Biochemist: The target is the carbon storage regulator from an unclassified Caudoviricetes virus.

Target sequence: MLVFHRKSGQGAEIKHKVSGRTYSIDYMYLEGNGAHLRINNVEIKRQLNRPFYLDEDEEVMVVPIQKDSSFRLGIDASKSVWNIRRKEVAETVATKPQMN

Starting minibinder: SELARRVRREILRRLSPMTENASDAEVARYMRRARGEIRDREARESALGMLRRARDRTEAFIRDNGPKISAAVRAWLERRLAVLRITVAVLAQ

A model of the two together, with the target as the first chain:
């Protein structure tokens, strides 16, 4: 279970070790009492300091945290099942197939 | 195992709003009813195992990350831990 300091444009990736199911999270910016996130290329606004789950089985919890004038991204998932890594630059939609 | 998956997801769907919106008595009453609706012993044991792991993970999160999270996040997680403890106790009966 991990808590990361993140600046705008940074994020994290949570990938299932067996199936390869992936949640890519980018921190965009703060607005009021919320944080704008991009999760698997879908932009959403989530309340600061309120945890939410990425999956129906509630195996992956995320919390956008504001503390000490900084943004932190909290991620709780079993490390035996999920690989969790930092992303320093927001992952773009450029991962879509190359057009020919 | 499809029945076990459905039971597990139903319990989780009902738990989600209780963290913020239910008293301890309401949680216990609701989960006693849910337990009575689960006829399959294997499905009940699977759901109970999942909930025990969720309880233990939540407890460890709070213990290990207190300095890194806000008071609001800690309070939310402590309430969820309380709800999980009640649910586990009821389903284990």
């Amino acid at each position: 279970m991990l808590v990361f300091h993140r600046k705008s444009g940074q994020g994290a990736e949570i990938k299932h070790k067996v199936s390869g199911r992936t949640y890519s999270i980018d921190y965009m910016y703060l607005e009021g009492n919320g944080a704008h996130l991009r999760i698997n290329n879908v932009e959403i606004k989530r309340q600061l300091n309120r945890p939410f789950y990425l999956d129906e089985d509630e195996e992956v919890m995320v919390v956008p945290i504001q503390k000490d004038s900084s943004f932190r991204l909290g991620i709780d998932a079993s490390k035996s099942v999920w690989n969790i890594r930092r992303k320093e630059v927001a992952e773009t939609v450029a991962t879509k197939p190359q057009m020919n | 195992s499809e029945l076990a998956r459905r039971v597990r997801r139903e319990i989780l769907r009902r738990l989600s709003p209780m963290t913020e919106n239910a008293s301890d008595a309401e949680v216990a009453r609701y989960m006693r009813r849910a337990r009575g609706e689960i006829r399959d012993r294997e499905a009940r044991e699977s759901a109970l195992g999942m909930l025990r792991r969720a309880r233990d993970r939540t407890e460890a999160f709070i213990r290990d990350n207190g300095p890194k999270i806000s008071a609001a996040v800690r309070a939310w997680l402590e309430r969820r831990l309380a709800v999980l403890r009640i649910t586990v106790a009821v389903l284990a009966q």

Structural biologist: All structures and effects on binding here are computed from a model's assessment of the interface, not measured.

Biochemist: With the starting binder as the reference, what does I69Y/V73N do?

Structural biologist: The binder's loop residue I69 rests against target I65 and makes a backbone hydrogen bond to K67, while V73, in helix 4, touches target N49 and V63. The mutant is predicted to bind worse and is dropped. It cannot be placed reliably on the target. Disrupted nonpolar packing is plausible, but either mutation could be responsible.

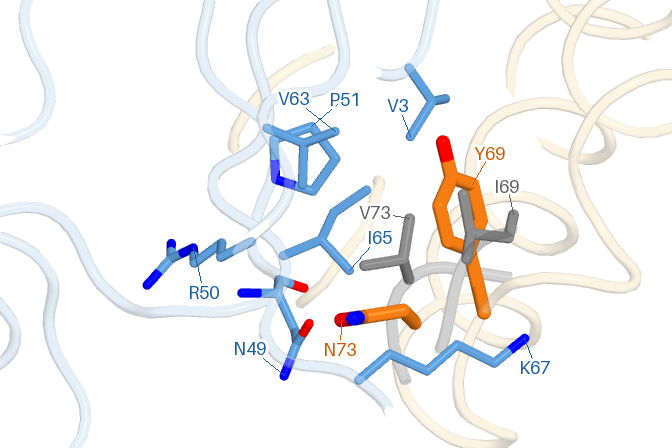
I69Y/V73N overlaid on the earlier pose near target N49, V63, I65 and K67, with old side chains gray, new ones orange and target residues blue. Dashes in these pictures mark polar contacts in a single prediction; the description keeps to bonds found in a majority of the models.

Biochemist: What about K68E?

Structural biologist: K68, in binder helix 3, touches target V3 and forms a backbone hydrogen bond with R72. Predicted affinity is much higher, making this the reference. Glutamate keeps both contacts and adds a hydrogen bond to target H5 and a salt bridge to R72. It probably helps by replacing a positive charge near that arginine with a complementary one.

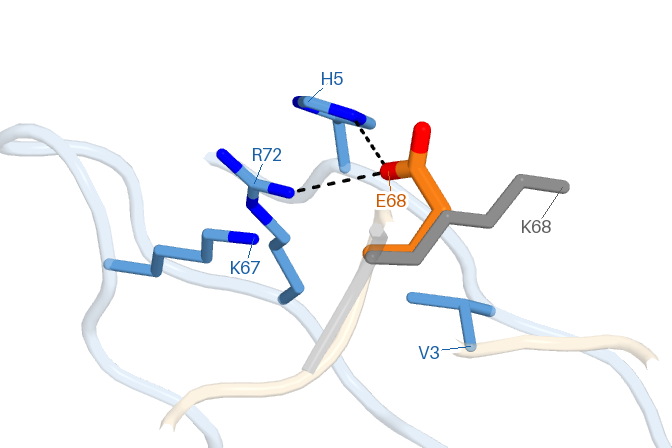
K68E with target V3, H5, K67 and R72.

Biochemist: And E68Y at the same position?

Structural biologist: E68 engages target V3, H5 and R72. The tyrosine mutant is expected to be a weaker binder, so glutamate stays. The new residue only grazes target I65, K67 and R72, suggesting that aromatic bulk cannot replace the charge pairing and hydrogen bonds.

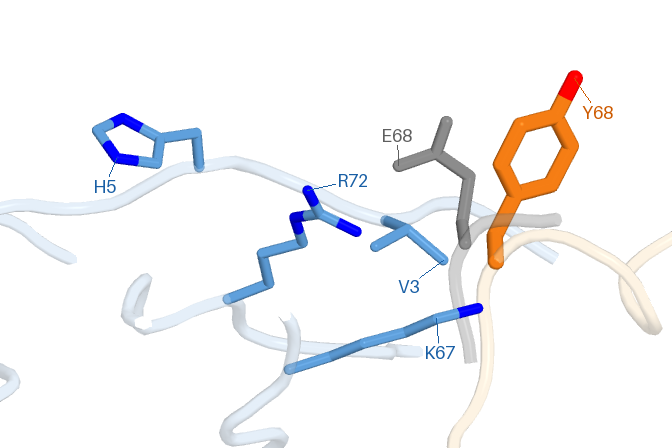
E68Y beside target V3, H5, K67 and R72.

Biochemist: How does L12Y/A72N fare?

Structural biologist: L12, in binder helix 1, lies against target D57 and E58, and A72, in helix 4, just brushes target N49. The calculation strongly disfavors the pair, and it is set aside. No dependable binding geometry emerges, so the contacts cannot explain the loss or assign it to one mutation.

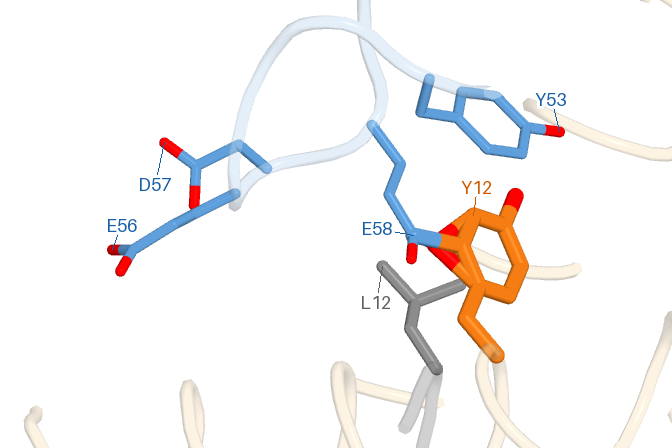
L12Y with target Y53, E56, D57 and E58.

Biochemist: What happens with R80P?

Structural biologist: R80 reaches from binder helix 4 to form a salt bridge with target E58. Proline is predicted to be very damaging, so arginine remains. The mutant's placement is uncertain, but proline removes the charge and lacks the backbone amide hydrogen that a helix uses, so it may also distort helix 4.

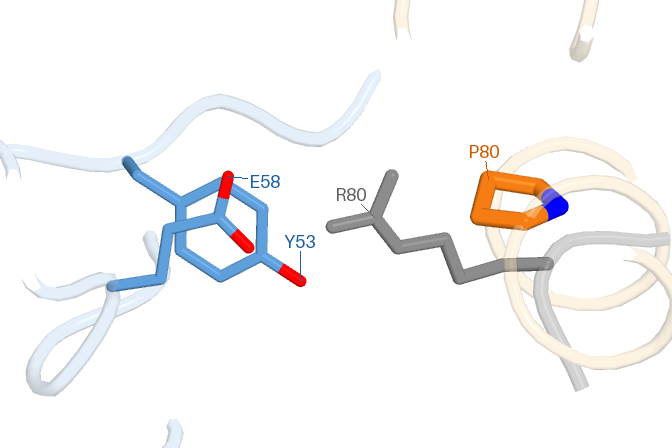
R80P overlaid on the earlier pose, with target Y53 and E58.

Biochemist: And S70T?

Structural biologist: S70, in the binder's loop, hydrogen-bonds to target N49. This mutant is predicted to bind better and becomes the reference, with K68E retained. Threonine preserves the hydrogen bond and also nestles against target N49 and K67. Its extra methyl group probably adds packing without sacrificing the hydroxyl.

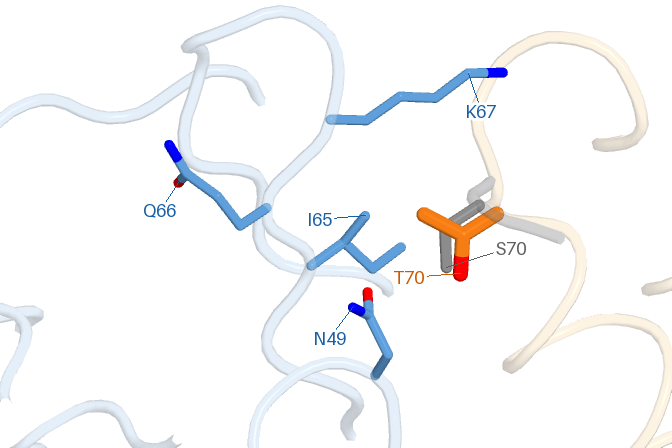
S70T with target N49, I65, Q66 and K67.

Biochemist: What comes of I69L/W76F?

Structural biologist: I69 has its side chain against target I65 and a backbone bond to K67, while W76, in helix 4, rests on target P51. Predicted affinity is much lower, and neither mutation is kept. Leucine retains the backbone bond but loses the I65 contact, whereas phenylalanine still meets P51. Isoleucine's branching may matter, though the smaller ring at 76 could also contribute.

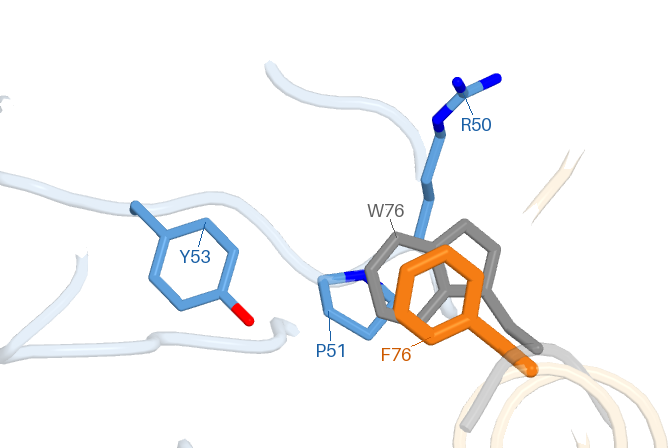
W76F with target R50, P51 and Y53.

Biochemist: What does P17E do?

Structural biologist: P17, in binder helix 1, has no persistent contact with the target. The mutant is expected to be a much weaker binder and is discarded. Glutamate makes no lasting contact either, so the interface offers no explanation. Proline might help set the binder's local shape.

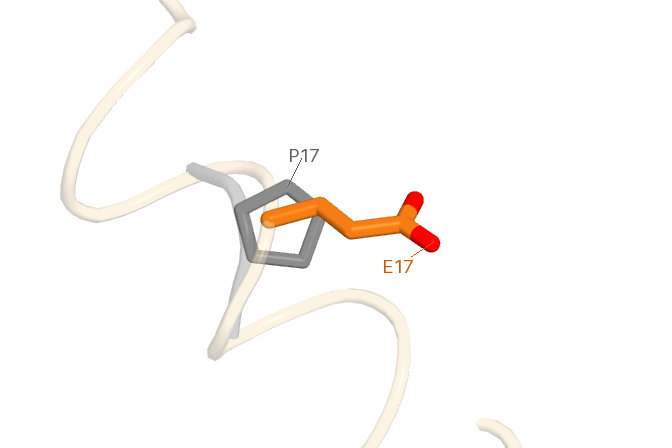
P17E, with no target residue close enough to draw.

Biochemist: How about R80I?

Structural biologist: In the current reference, R80 leans on target Y53, hydrogen-bonds to it and pairs with E58. Isoleucine is disfavored by the calculation and is not adopted. It only skims target M61. Elsewhere, binder R57, F61 and W76 gain contacts with target M1, G74 and R50, respectively, while binder L12 loses target D57. The new packing apparently fails to make up for arginine's reach and polar interactions.

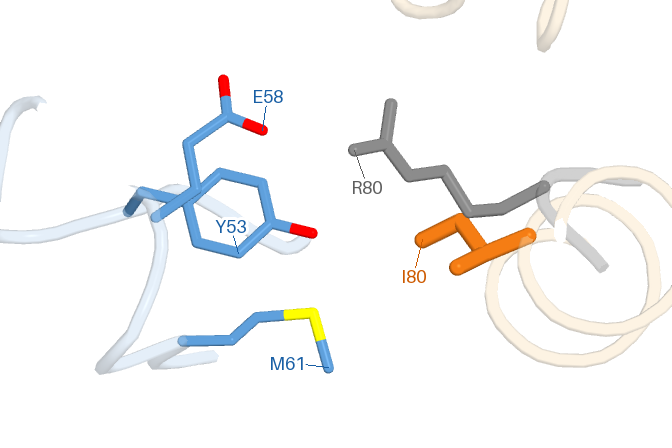
R80I with target Y53, E58 and M61.

Biochemist: And R9L/E20R, both in helix 1?

Structural biologist: Binder R9 packs and forms salt bridges with target E56 and D57, and binder E20 pairs with target R50. The mutant is predicted to bind worse, so the reference stands. L9 retains only packing with D57, R20 puts a positive charge near R50, and binder L12 loses its D57 contact. Poorer charge complementarity is the likely cause, although the two effects cannot be separated.

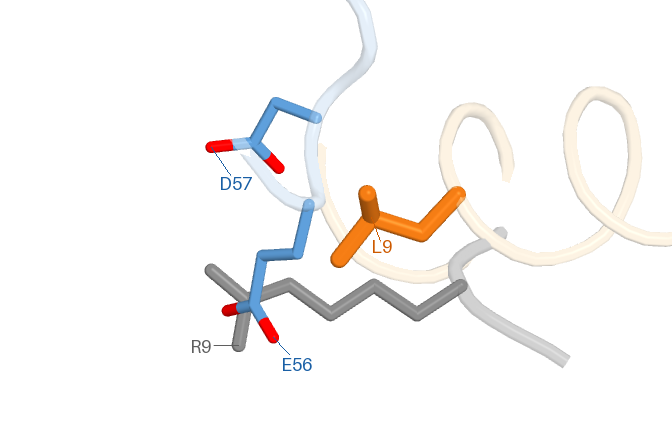
R9L with target E56 and D57.

Biochemist: What is the prediction for I69D?

Structural biologist: I69 supplies the loop's packing against target I65 and its backbone bond to K67. Aspartate is predicted to be highly damaging and is rejected. There is no trustworthy pose to inspect, but a short, charged side chain probably suits the nonpolar I65 poorly.

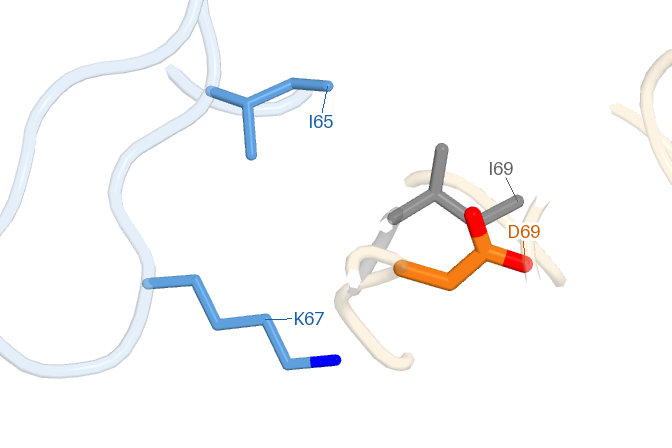
I69D with target I65 and K67.

Biochemist: What about R80P now that the reference carries T70?

Structural biologist: Here R80 engages both Y53 and E58 on the target. Predicted affinity is again far lower, so R80 stays. The model cannot settle on a placement, and lost side-chain interactions together with a disturbed helix remain a plausible explanation.

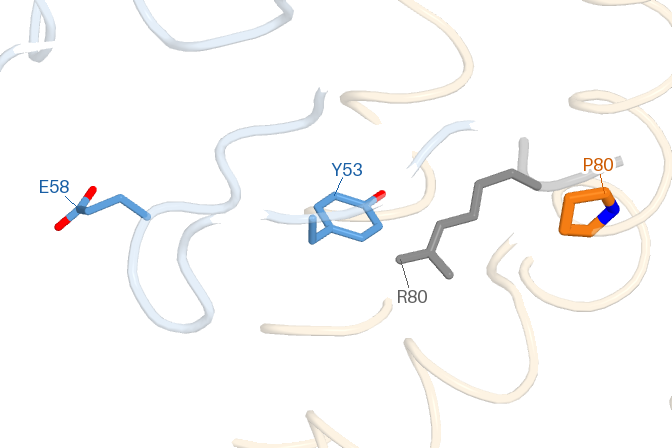
R80P with target Y53 and E58.

Biochemist: How does V73S turn out?

Structural biologist: Binder V73 sits against target N49 and V63. The mutant is predicted to bind much worse, and valine is retained. S73 hydrogen-bonds to the N49 backbone, and binder R8, R57 and L77 gain contacts with target D57, E58 and P51, respectively. However, binder E68 loses its hydrogen bonds to target H5 and R72, and T70 loses its bond to N49. Valine's packing may hold this whole stretch in position.

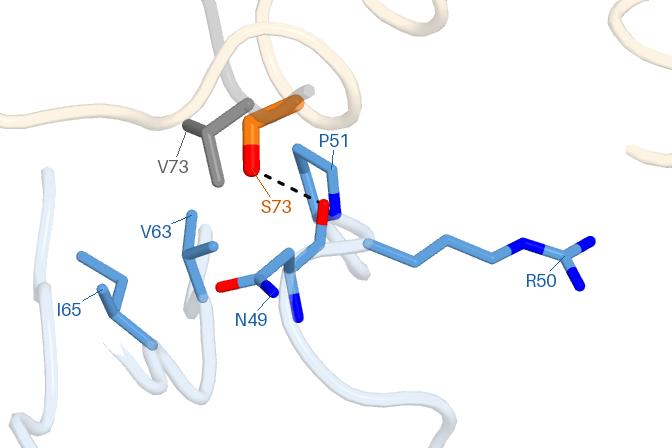
V73S with target N49, R50, P51, V63 and I65.

Biochemist: And R9Y/E68S?

Structural biologist: R9 forms salt bridges with target E56 and D57, while E68 contacts target V3, H5 and R72. This pair is strongly disfavored by the calculation and goes no further. Y9 merely rests against E56, and S68 against V3, although binder R57 gains a hydrogen bond to the backbone of target E58. Losing salt bridges at both sites probably matters, but each one's share is unknown.

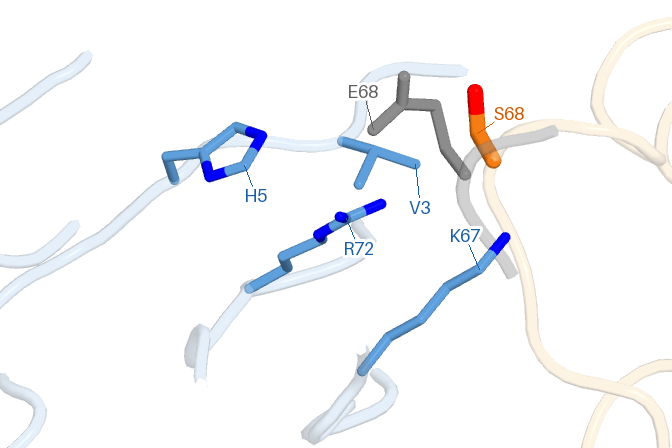
E68S with target V3, H5, K67 and R72.

Biochemist: What happens with M31A/A72E?

Structural biologist: M31, in binder helix 2, makes no sustained target contact, and A72 lightly touches target N49. The mutant is expected to be a stronger binder and becomes the reference. E72 now packs against N49, while A31 has no regular target partner. The longer side chain at 72 may explain the gain, but an indirect effect from position 31 cannot be excluded.

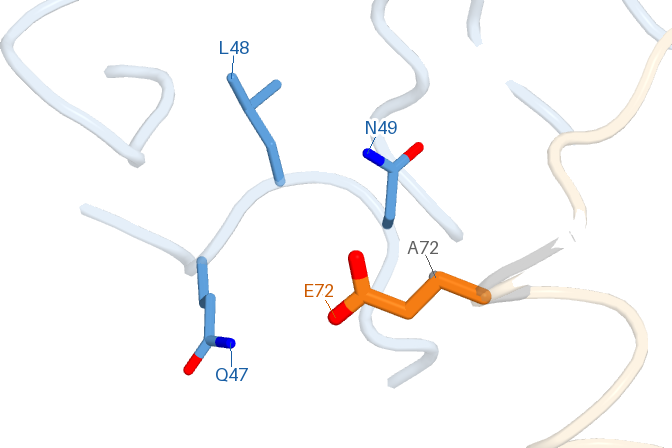
A72E with target Q47, L48 and N49.

Biochemist: What about E59A?

Structural biologist: E59, in binder helix 3, has no consistent partner on the target. The mutation is predicted to be tolerated, with essentially no change, and the reference keeps E59. Alanine does not engage the target either, which suggests that this side chain contributes little to the interface.

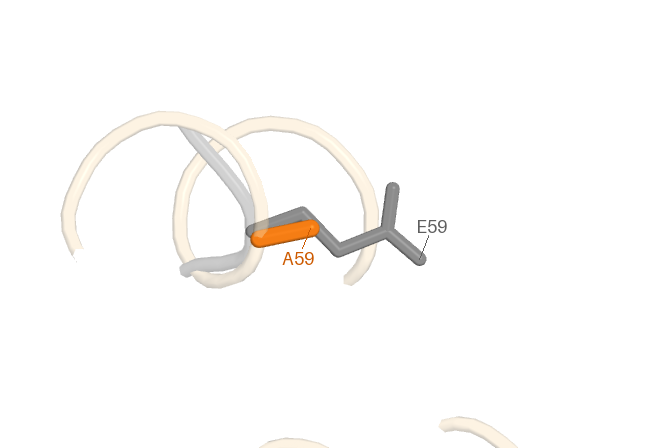
E59A, with no target residue near enough to show.

Biochemist: And L12R?

Structural biologist: Binder L12 lies against target D57 and E58. Predicted affinity is much lower with arginine, so leucine stays. R12 still touches both residues and adds a salt bridge to D57 and a hydrogen bond to its backbone, but binder R9 loses its packing against target E56. These contacts do not readily explain so large a drop, though crowding or repulsion between the neighboring arginines might contribute.

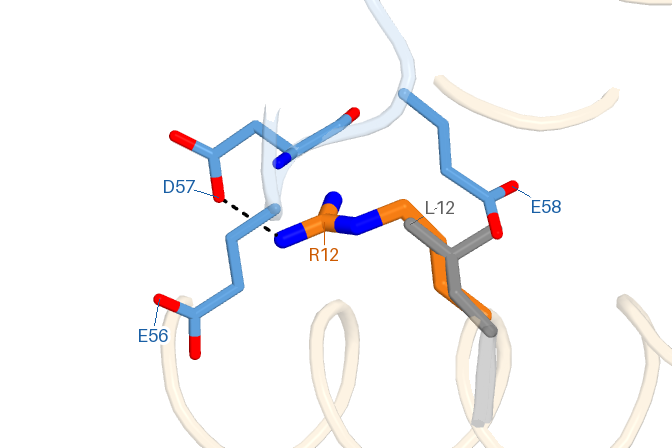
L12R with target E56, D57 and E58.

Biochemist: Which design comes out best overall?

Structural biologist: The one carrying M31A/K68E/S70T/A72E. It is predicted to bind far better than the starting design, and its interface is modelled with confidence.

Final sequence: SELARRVRREILRRLSPMTENASDAEVARYARRARGEIRDREARESALGMLRRARDRTEAFIRDNGPEITAEVRAWLERRLAVLRITVAVLAQ

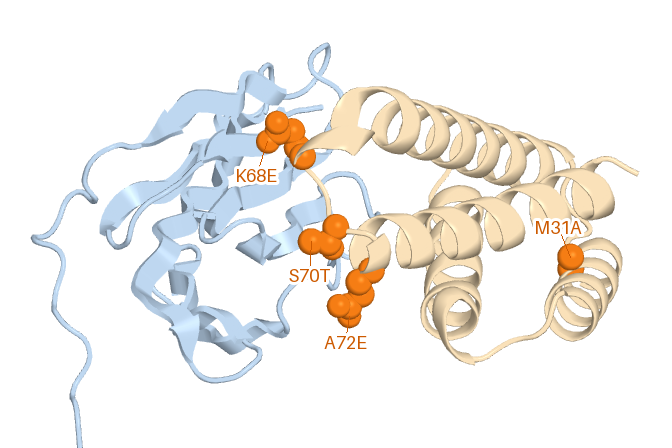
The whole final complex, with the target pale blue, the binder pale orange and side chains that differ from the start as orange spheres.

Biochemist: So what does this target want from a binder?

Structural biologist: The predictions favor a closely fitted segment from binder position 68 to 73. That means glutamate at 68 for target H5 and R72, isoleucine at 69 against I65, threonine at 70 for N49 and K67, and valine at 73 beside N49. Glutamate at 72 may help, although it is favored only in combination with M31A. Elsewhere, they favor arginine at 80 for target E58 and leucine at 12 against D57 and E58. Binder R9 and E20 supply charges complementary to target E56, D57 and R50, and binder W76 covers target P51, but the support for these comes from paired mutations.

The predictions argue against proline at 80, small polar replacements at 69 or 73, removing the established salt bridges, and replacing P17 with glutamate. They also caution that a new hydrogen bond or salt bridge can come at the expense of neighboring contacts. The clearest predicted gains preserve what a residue already does and add to it.